Interviewer: A methionine stands out on the helical face of this bacterial phosphopantetheine-binding protein, with greasy side chains and glutamates nearby. The target sequence is: MMELSKKMKLLEELLEVEAGEINADTLLDDIESWDSMAKLSLIVMMEEECKKPLSGDTIRSFTSVQDILDYMD

The starting binder is a nanobody: QVQLQESGGGLEQPGGSLRLSCATSGVISSFNVIGWYRQAPGKQRELVATFAGRVTTIYADFVEGRFTISRDNAKNTVYLQMNGLRPEDTAVYYCHALRLLFGEGKKFDYWGQGTQVTVSS

Predicted structure:
Amino acid sequence: MMELSKKMKLLEELLEVEAGEINADTLLDDIESWDSMAKLSLIVMMEEECKKPLSGDTIRSFTSVQDILDYMD
Amino acid sequence: QVQLQESGGGLEQPGGSLRLSCATSGVISSFNVIGWYRQAPGKQRELVATFAGRVTTIYADFVEGRFTISRDNAKNTVYLQMNGLRPEDTAVYYCHALRLLFGEGKKFDYWGQGTQVTVSS
């Protein structure tokens, strides 16, 4: 299981935001950089870092950063 | 420098088929994302189909099962088989590749010059 601090660092890198700019409660729709390219990057990150496939349907169900964090287990 | 070269575009009738090819100058497996976008005049560029990682394939909703993405790693080539063509599919089709370096915060994206697909009305 990956530590929360590592999960957050990966997401901050993926979303190109500063440390602390987002938290688990942040809504994805409020994140300007949450676009189609970020979603593709998330699929790749989940495969490479979490060894876990992520489908387009699953991504469409995400509404908050917490939803992503829950999947990164 | 990575280069992407599209081919296979042309003029087709509604209901017809085309196969697009994208040859890469690099090793195709070094890209985390490789696939196809399109842009019609006056519209924003939009995803058509792509591989994302080793196991995931994404298609845009408008594809509706008509297009199939595939690749040949030995030839460093990705393909888009386009069936059931409609006038709305008229656009320039671009090959796109993305190389992500997690931990370094680096992302490199590459685009081809595009190939025109025209479906008569």
């Amino acid at each position: 299981m990956m530590e929360l601090s590592k999960k957050m660092k990966l997401l901050e890198e993926l979303l190109e935001v500063e440390a602390g700019e987002i938290n688990a409660d942040t809504l994805l729709d409020d994140i300007e950089s949450w676009d189609s390219m970020a979603k593709l990057s998330l699929i790749v990150m989940m495969e490479e870092e979490c060894k876990k496939p992520l489908s387009g349907d699953t991504i469409r169900s995400f509404t908050s950063v917490q939803d992503i964090l829950d999947y990164m287990d | 420098q990575v280069q992407l070269q599209e081919s296979g575009g042309g003029l087709e009738q509604p209901g017809g088929s085309l196969r697009l090819s994208c040859a890469t100058s690099g090793v195709i497996s070094s890209f985390n994302v490789i696939g196809w976008y399109r842009q019609a005049p006056g519209k924003q560029r939009e995803l058509v189909a792509t591989f994302a990682g080793r196991v995931t394939t994404i298609y845009a909703d408008f594809v509706e099962g008509r297009f199939t993405i595939s690749r040949d790693n030995a030839k460093n080539t990705v393909y888009l088989q386009m069936n059931g063509l409609r006038p709305e599919d008229t656009a320039v089709y671009y090959c796109h590749a993305l190389r992500l370096l997690f931990g370094e915060g680096k992302k490199f994206d590459y685009w081809g010059q595009g190939t025109q697909v025209t479906v008569s009305s």

Where does it sit?

Designer: Its CDR3 loop covers that methionine, the target's Met37, and reaches target Val44, Met45, Glu13 and Glu16. CDR1 and CDR2 meet target Leu40, Ile43, Val44, Glu47 and Glu48. Numbering runs sequentially along each chain, without an antibody scheme. All structures and binding effects here are computed, not measured. Each step makes substitutions in the incumbent, the best binder so far.

Interviewer: The first step is G53Y with L98Q. Gly53 in CDR2 grazes the target's Val44 and Glu47, and Leu98 in CDR3 rests on its Met37. What happens?

Designer: Predicted binding is far weaker, and the start remains the incumbent. No reliable pose emerges, so there are no new contacts to read. Tyrosine may not fit where glycine does, or polar glutamine may suit methionine poorly.

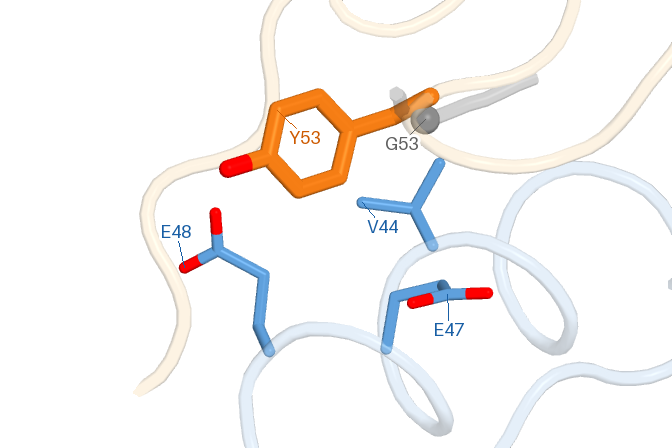
G53Y is shown beside target Val44, Glu47 and Glu48, with the old side chain gray, the new one orange and target residues blue. Dashes in these pictures mark polar contacts in a single prediction; some don't hold up in repeat predictions, and the text doesn't count them.

Interviewer: What about I58T with G105H? Ile58 in CDR2 lies against target Ile43, and Gly105 in CDR3 makes a backbone hydrogen bond to target Glu13.

Designer: Predicted affinity falls, so neither is kept. His105 retains the bond and leans on Glu13, but Thr58 only brushes target Leu40 and Ile43, and binder Val55 loses its backbone bond to target Glu47. Thinner hydrophobic packing at 58 could be the cost, though histidine may contribute.

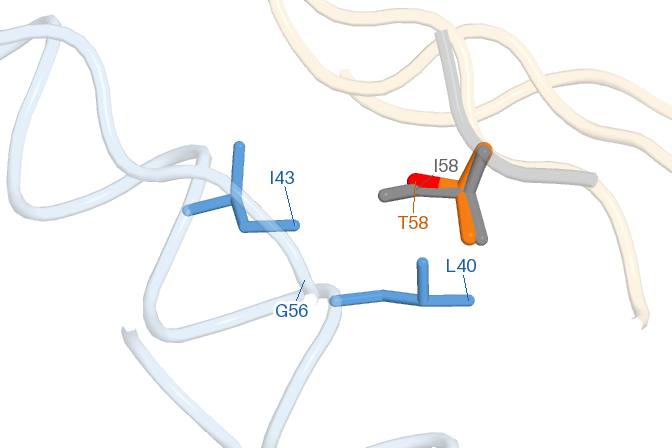
I58T is shown with target Leu40, Ile43 and Gly56.

Interviewer: Now take N32S and V55L. Asn32 in CDR1 touches target Val44 and hydrogen-bonds to target Glu48, while Val55 in CDR2 has that backbone bond to Glu47.

Designer: Predicted binding is stronger, and this becomes the incumbent. Ser32 stays on Val44 but gives up the Glu48 bond. Leu55 keeps its backbone bond and also lies along Glu47. The longer side chain may help by covering the glutamate's carbon stem, but the credit belongs to the pair.

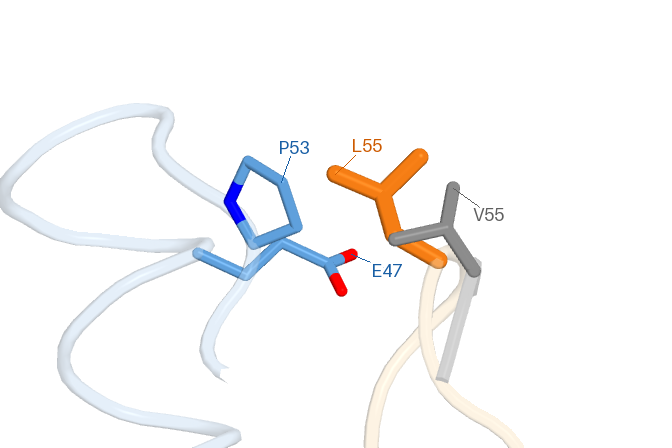
V55L is shown with target Glu47 and Pro53.

Interviewer: How do S32I and L98F fare? Ser32 sits on the target's Val44, and Leu98 on its Met37.

Designer: They are predicted to diminish binding sharply and are dropped. Both new residues keep those partners, yet binder Leu100 comes off target Ser41 and Val44, and binder Phe102 trades target Glu48 for Leu14. The extra bulk seems to push CDR3 out of place.

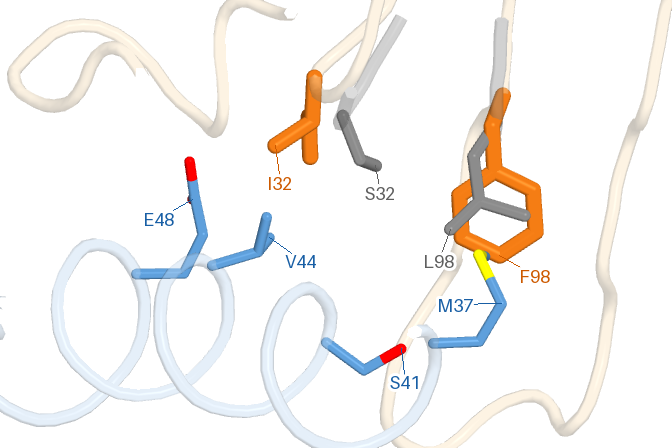
S32I and L98F are shown with target Met37, Ser41, Val44 and Glu48.

Interviewer: And I58V alone, shortening the residue that meets target Ile43?

Designer: Predicted affinity is about unchanged, so Ile58 stays. Val58 settles against target Leu40 instead. One hydrophobic contact apparently substitutes for another.

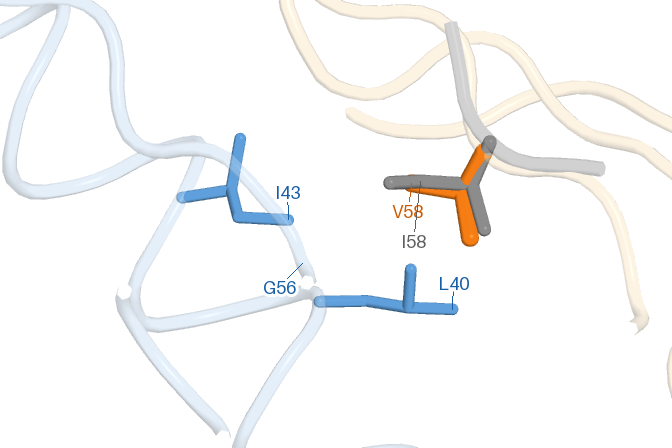
I58V is shown with target Leu40, Ile43 and Gly56.

Interviewer: The next step combines V33F and I58L. Val33 in CDR1 touches the target's Leu40, and Ile58 its Ile43.

Designer: Here predicted binding is weaker, and the incumbent holds. Phe33 spreads across target Leu40, Ser41 and Val44, and Leu58 shifts to Leu40. Meanwhile binder His96 loses target Met37, and binder Leu100 loses Val44. The ring may gain its contacts by displacing its neighbours, although it isn't tested alone.

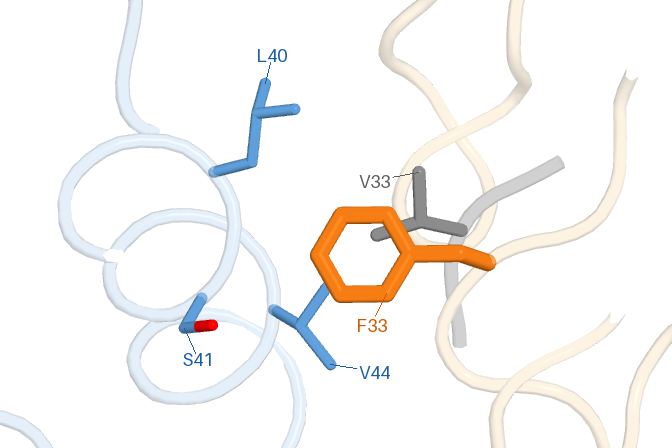
V33F is shown with target Leu40, Ser41 and Val44.

Interviewer: What of R54K with L55R? Both CDR2 residues bond to target Glu47 through the backbone, and Leu55 also rests on it.

Designer: Predicted affinity stays roughly level, and neither is carried forward. Lys54 and Arg55 preserve those contacts. No salt bridge appears, which may be why added positive charge achieves little beside this glutamate.

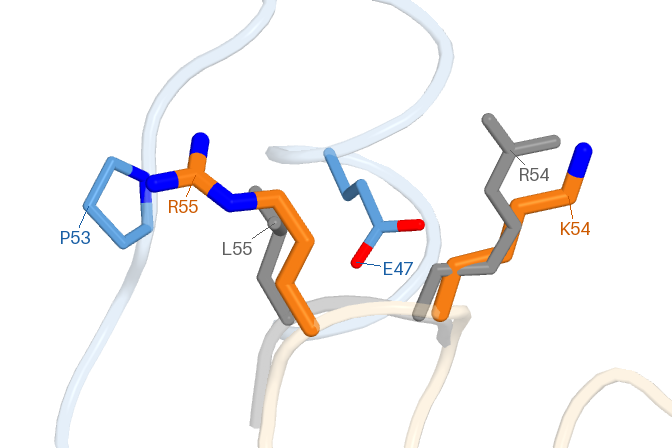
L55R and R54K are shown with target Glu47 and Pro53.

Interviewer: Suppose L55F puts a ring where leucine lies along target Glu47.

Designer: There is no real change in predicted binding, so leucine remains. Phe55 makes the same backbone bond and the same side-chain contact. The position appears to have room for bulk without rewarding it.

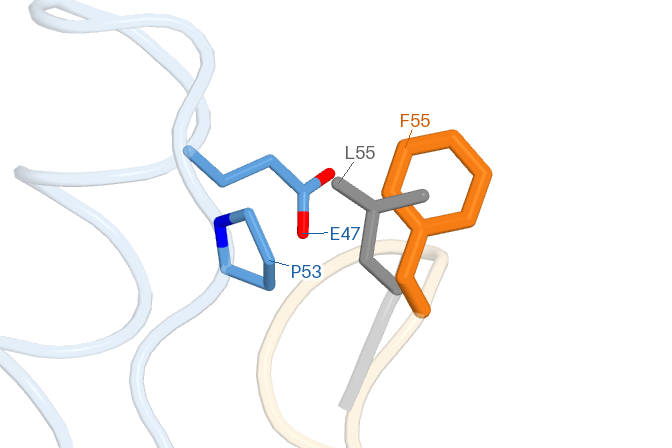
L55F is shown with target Glu47 and Pro53.

Interviewer: In CDR3, His96 lies against target Met37, and Lys107 forms a salt bridge with target Glu16. What do H96G and K107T do?

Designer: Together they are predicted to diminish binding, and both are discarded. Neither Gly96 nor Thr107 holds a steady contact, and binder Gly103 loses its backbone bond to target Glu13. Removing both packing and a charge pair probably loosens the loop, with each share unknown.

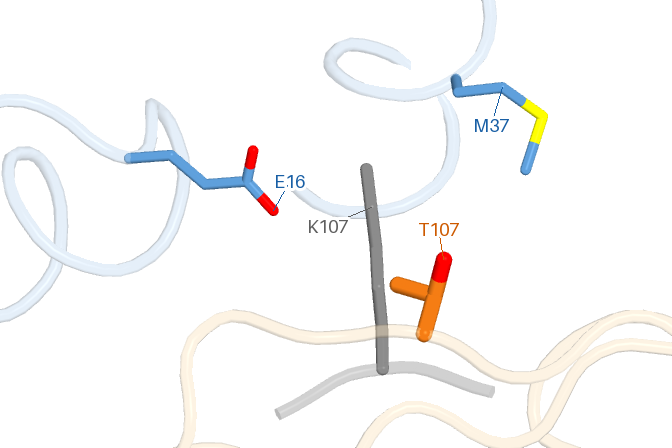
K107T is shown with target Glu16 and Met37.

Interviewer: R54K returns, now with L98M. Arg54 has its backbone bond to target Glu47, and Leu98 is on target Met37.

Designer: Predicted affinity rises, giving a new incumbent with both substitutions. Lys54 and Met98 keep the same partners, so the contacts don't explain the gain. Flexible, unbranched methionine might fit more snugly against Met37. The earlier neutral step containing R54K is consistent with that, but doesn't isolate it.

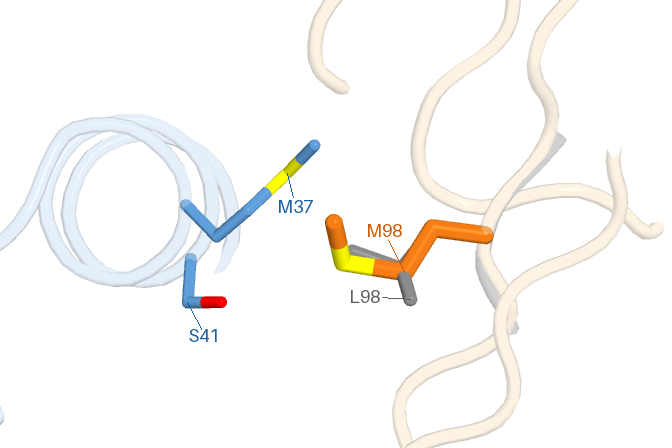
L98M is shown with target Met37 and Ser41.

Interviewer: Consider K54Y with F102R. Lys54 bonds to target Glu47 by its backbone, and Phe102 in CDR3 covers target Val44, Met45 and Glu48.

Designer: Predicted binding comes out weaker, and the incumbent stands. Tyr54 keeps the backbone bond. Arg102 forms salt bridges with target Glu48 and Glu49, but the ring's packing is gone, as is binder Lys107's bridge to target Glu16. Exposed charge pairs compete with water and may not repay the lost hydrophobic cover.

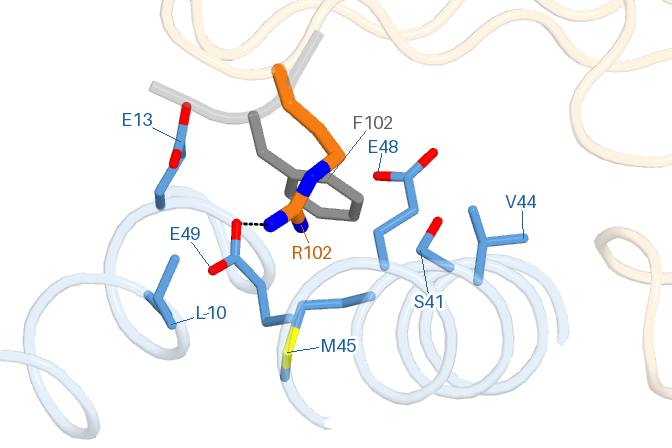
F102R is shown with target Leu10, Glu13, Ser41, Val44, Met45, Glu48 and Glu49.

Interviewer: How about A52L and F102W? Ala52 in CDR2 touches target Ile43, and Phe102 again starts on target Val44, Met45 and Glu48.

Designer: Predicted affinity falls steeply, and neither is adopted. The complex has no trustworthy pose. Both substitutions enlarge a residue already touching the target, so crowding is plausible at either place.

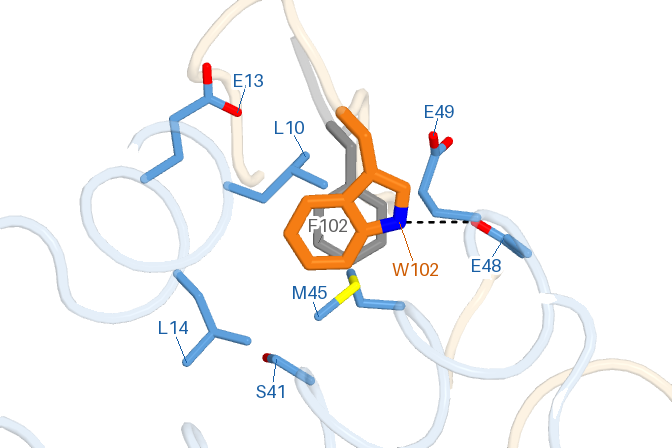
F102W is shown with target Leu10, Glu13, Leu14, Ser41, Met45, Glu48 and Glu49.

Interviewer: What does L55M do to the leucine that bonds to and rests on target Glu47?

Designer: It leaves predicted binding much the same, so Leu55 is retained. Met55 keeps both interactions and reaches on to target Lys52 and Pro53. These extra contacts are probably too peripheral to count for much.

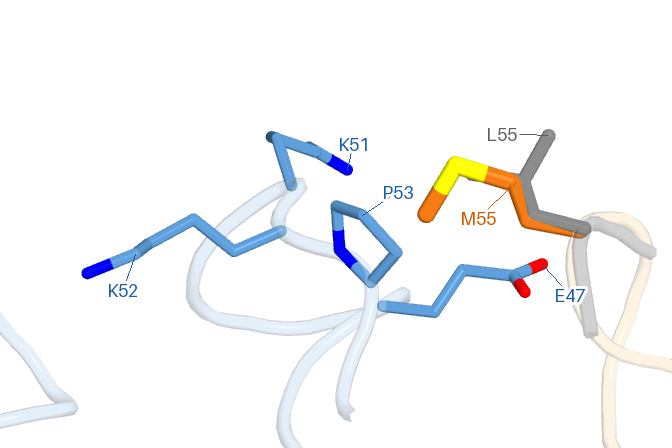
L55M is shown with target Glu47, Lys51, Lys52 and Pro53.

Interviewer: Then comes S32T with G103Q. Ser32 touches target Val44, and the backbone of Gly103 in CDR3 hydrogen-bonds to target Glu13 in the starting complex.

Designer: The pair makes predicted binding weaker and is set aside. Thr32 still meets Val44, whereas Gln103 lacks the Glu13 bond and just skims target Glu49. Glycine allows backbone angles that other residues resist, and this loop may need them, though threonine could share the blame.

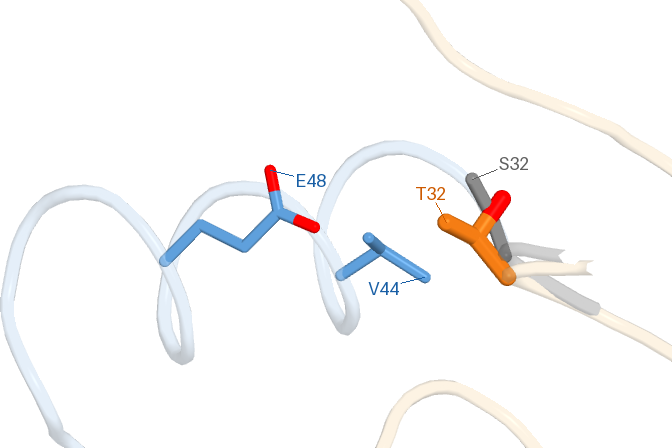
S32T is shown with target Val44 and Glu48.

Interviewer: Asp109 in CDR3 makes only glancing contact with target Met37. What follows from D109V?

Designer: It is predicted to boost binding and joins the incumbent. Val109 still hardly touches Met37, but the framework contacts shift. Binder Tyr37 and Trp111 leave Met37, Tyr37 now hydrogen-bonds to and rests on target Ser36, and binder Leu47 meets Ser36 too. Removing a negative charge near an acidic target may help the nanobody settle differently, so the effect looks indirect.

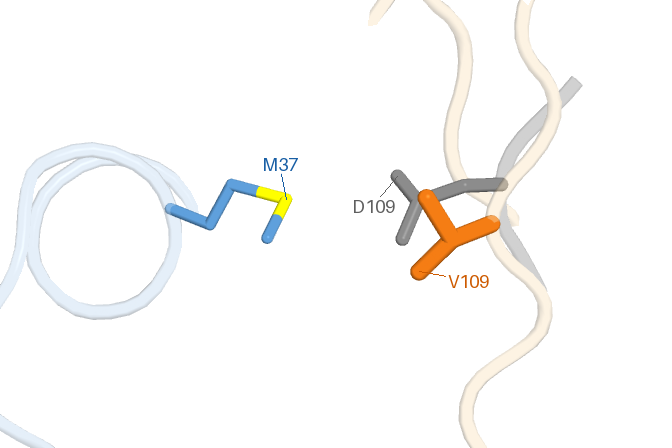
D109V is shown with target Met37.

Interviewer: Take L55P with F102Y. Leu55 has its backbone bond and packing on target Glu47, and Phe102 lies over target Val44, Met45 and Glu48.

Designer: Predicted affinity falls a long way, leaving the incumbent in place. Pro55 makes no lasting contact. Tyr102 keeps Met45 and bonds to the backbone of target Ser41, but leaves Val44 and Glu48. Binder Trp111 returns to target Met37, and binder Leu47 slips off target Ser36. Proline has no amide hydrogen and restricts the backbone, which could explain losing the Glu47 bond that every other residue tried at 55 can make. Tyrosine's part is unresolved.

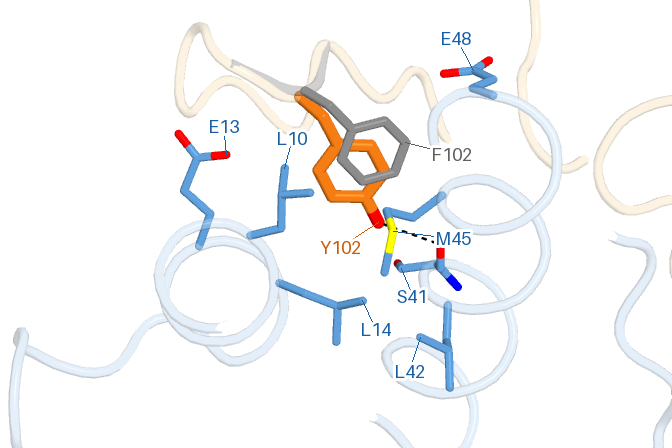
F102Y is shown with target Leu10, Glu13, Leu14, Ser41, Leu42, Met45 and Glu48.

Interviewer: And S32P with L100F? Ser32 is on the target's Val44, and Leu100 in CDR3 is on its Ser41 and Val44.

Designer: Predicted binding is weaker, so both are left out. Pro32 and Phe100 keep those partners, but binder Leu47 loses target Ser36. A stiffer loop or a larger ring might tilt the nanobody, though the local contacts give no clear reason.

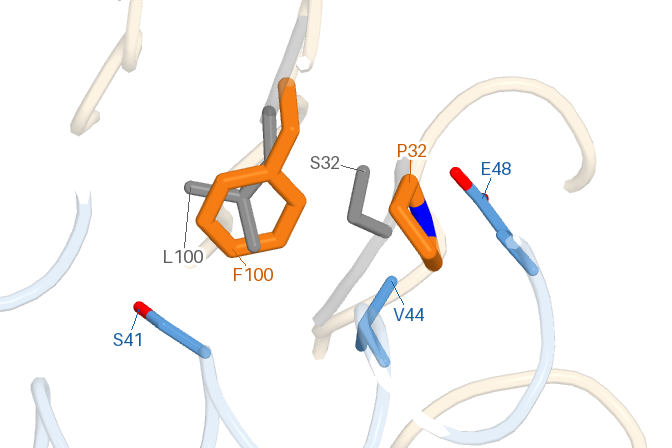
L100F and S32P are shown with target Ser41, Val44 and Glu48.

Interviewer: Which design is best overall?

Designer: The one carrying N32S, R54K, V55L, L98M and D109V. Its predicted binding is far stronger than the start's, and its interface is modelled with confidence. Its sequence is: QVQLQESGGGLEQPGGSLRLSCATSGVISSFSVIGWYRQAPGKQRELVATFAGKLTTIYADFVEGRFTISRDNAKNTVYLQMNGLRPEDTAVYYCHAMRLLFGEGKKFVYWGQGTQVTVSS

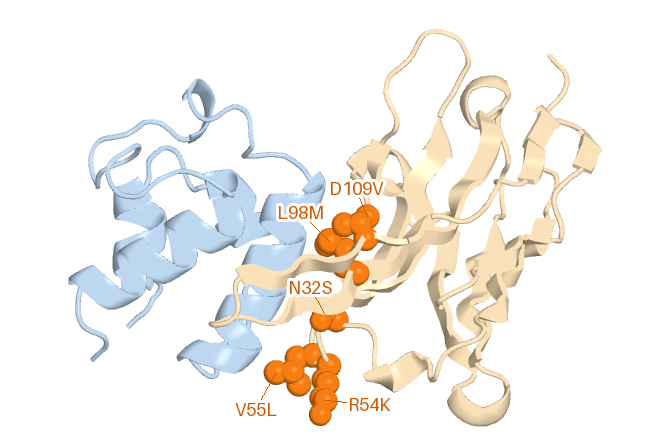
The whole final complex is shown with the target pale blue, the binder pale orange and the side chains that differ from the start as orange spheres.

Interviewer: So what does this target want from a binder?

Designer: The predictions favor closely fitted cover for its hydrophobic helix face. Binder His96 and Met98 sit on target Met37, with Met98 also reaching target Leu40. Compact binder residues Val33, Thr50, Ala52, Thr56 and Ile58 cover target Leu40 and Ile43, and valine also serves at 58. Binder Ser32, Leu100 and Phe102 surround target Val44, with the ring extending to Met45.

Around that core, they favor backbone bonds from binder 54 and 55 to target Glu47, where varied side chains are tolerated, and keeping glycine at binder 103. Binder Lys107 pairs with target Glu16, binder Asp61 with target Arg60, and framework Tyr37 and Leu47 meet target Ser36. At binder 109, valine is preferred to aspartate.

They disfavor added bulk at binder 32, 33, 52, 53 and 100, a ring or glutamine at 98, proline at 55, and replacing Phe102. Those warnings all come from paired substitutions, so each is tentative for any single position.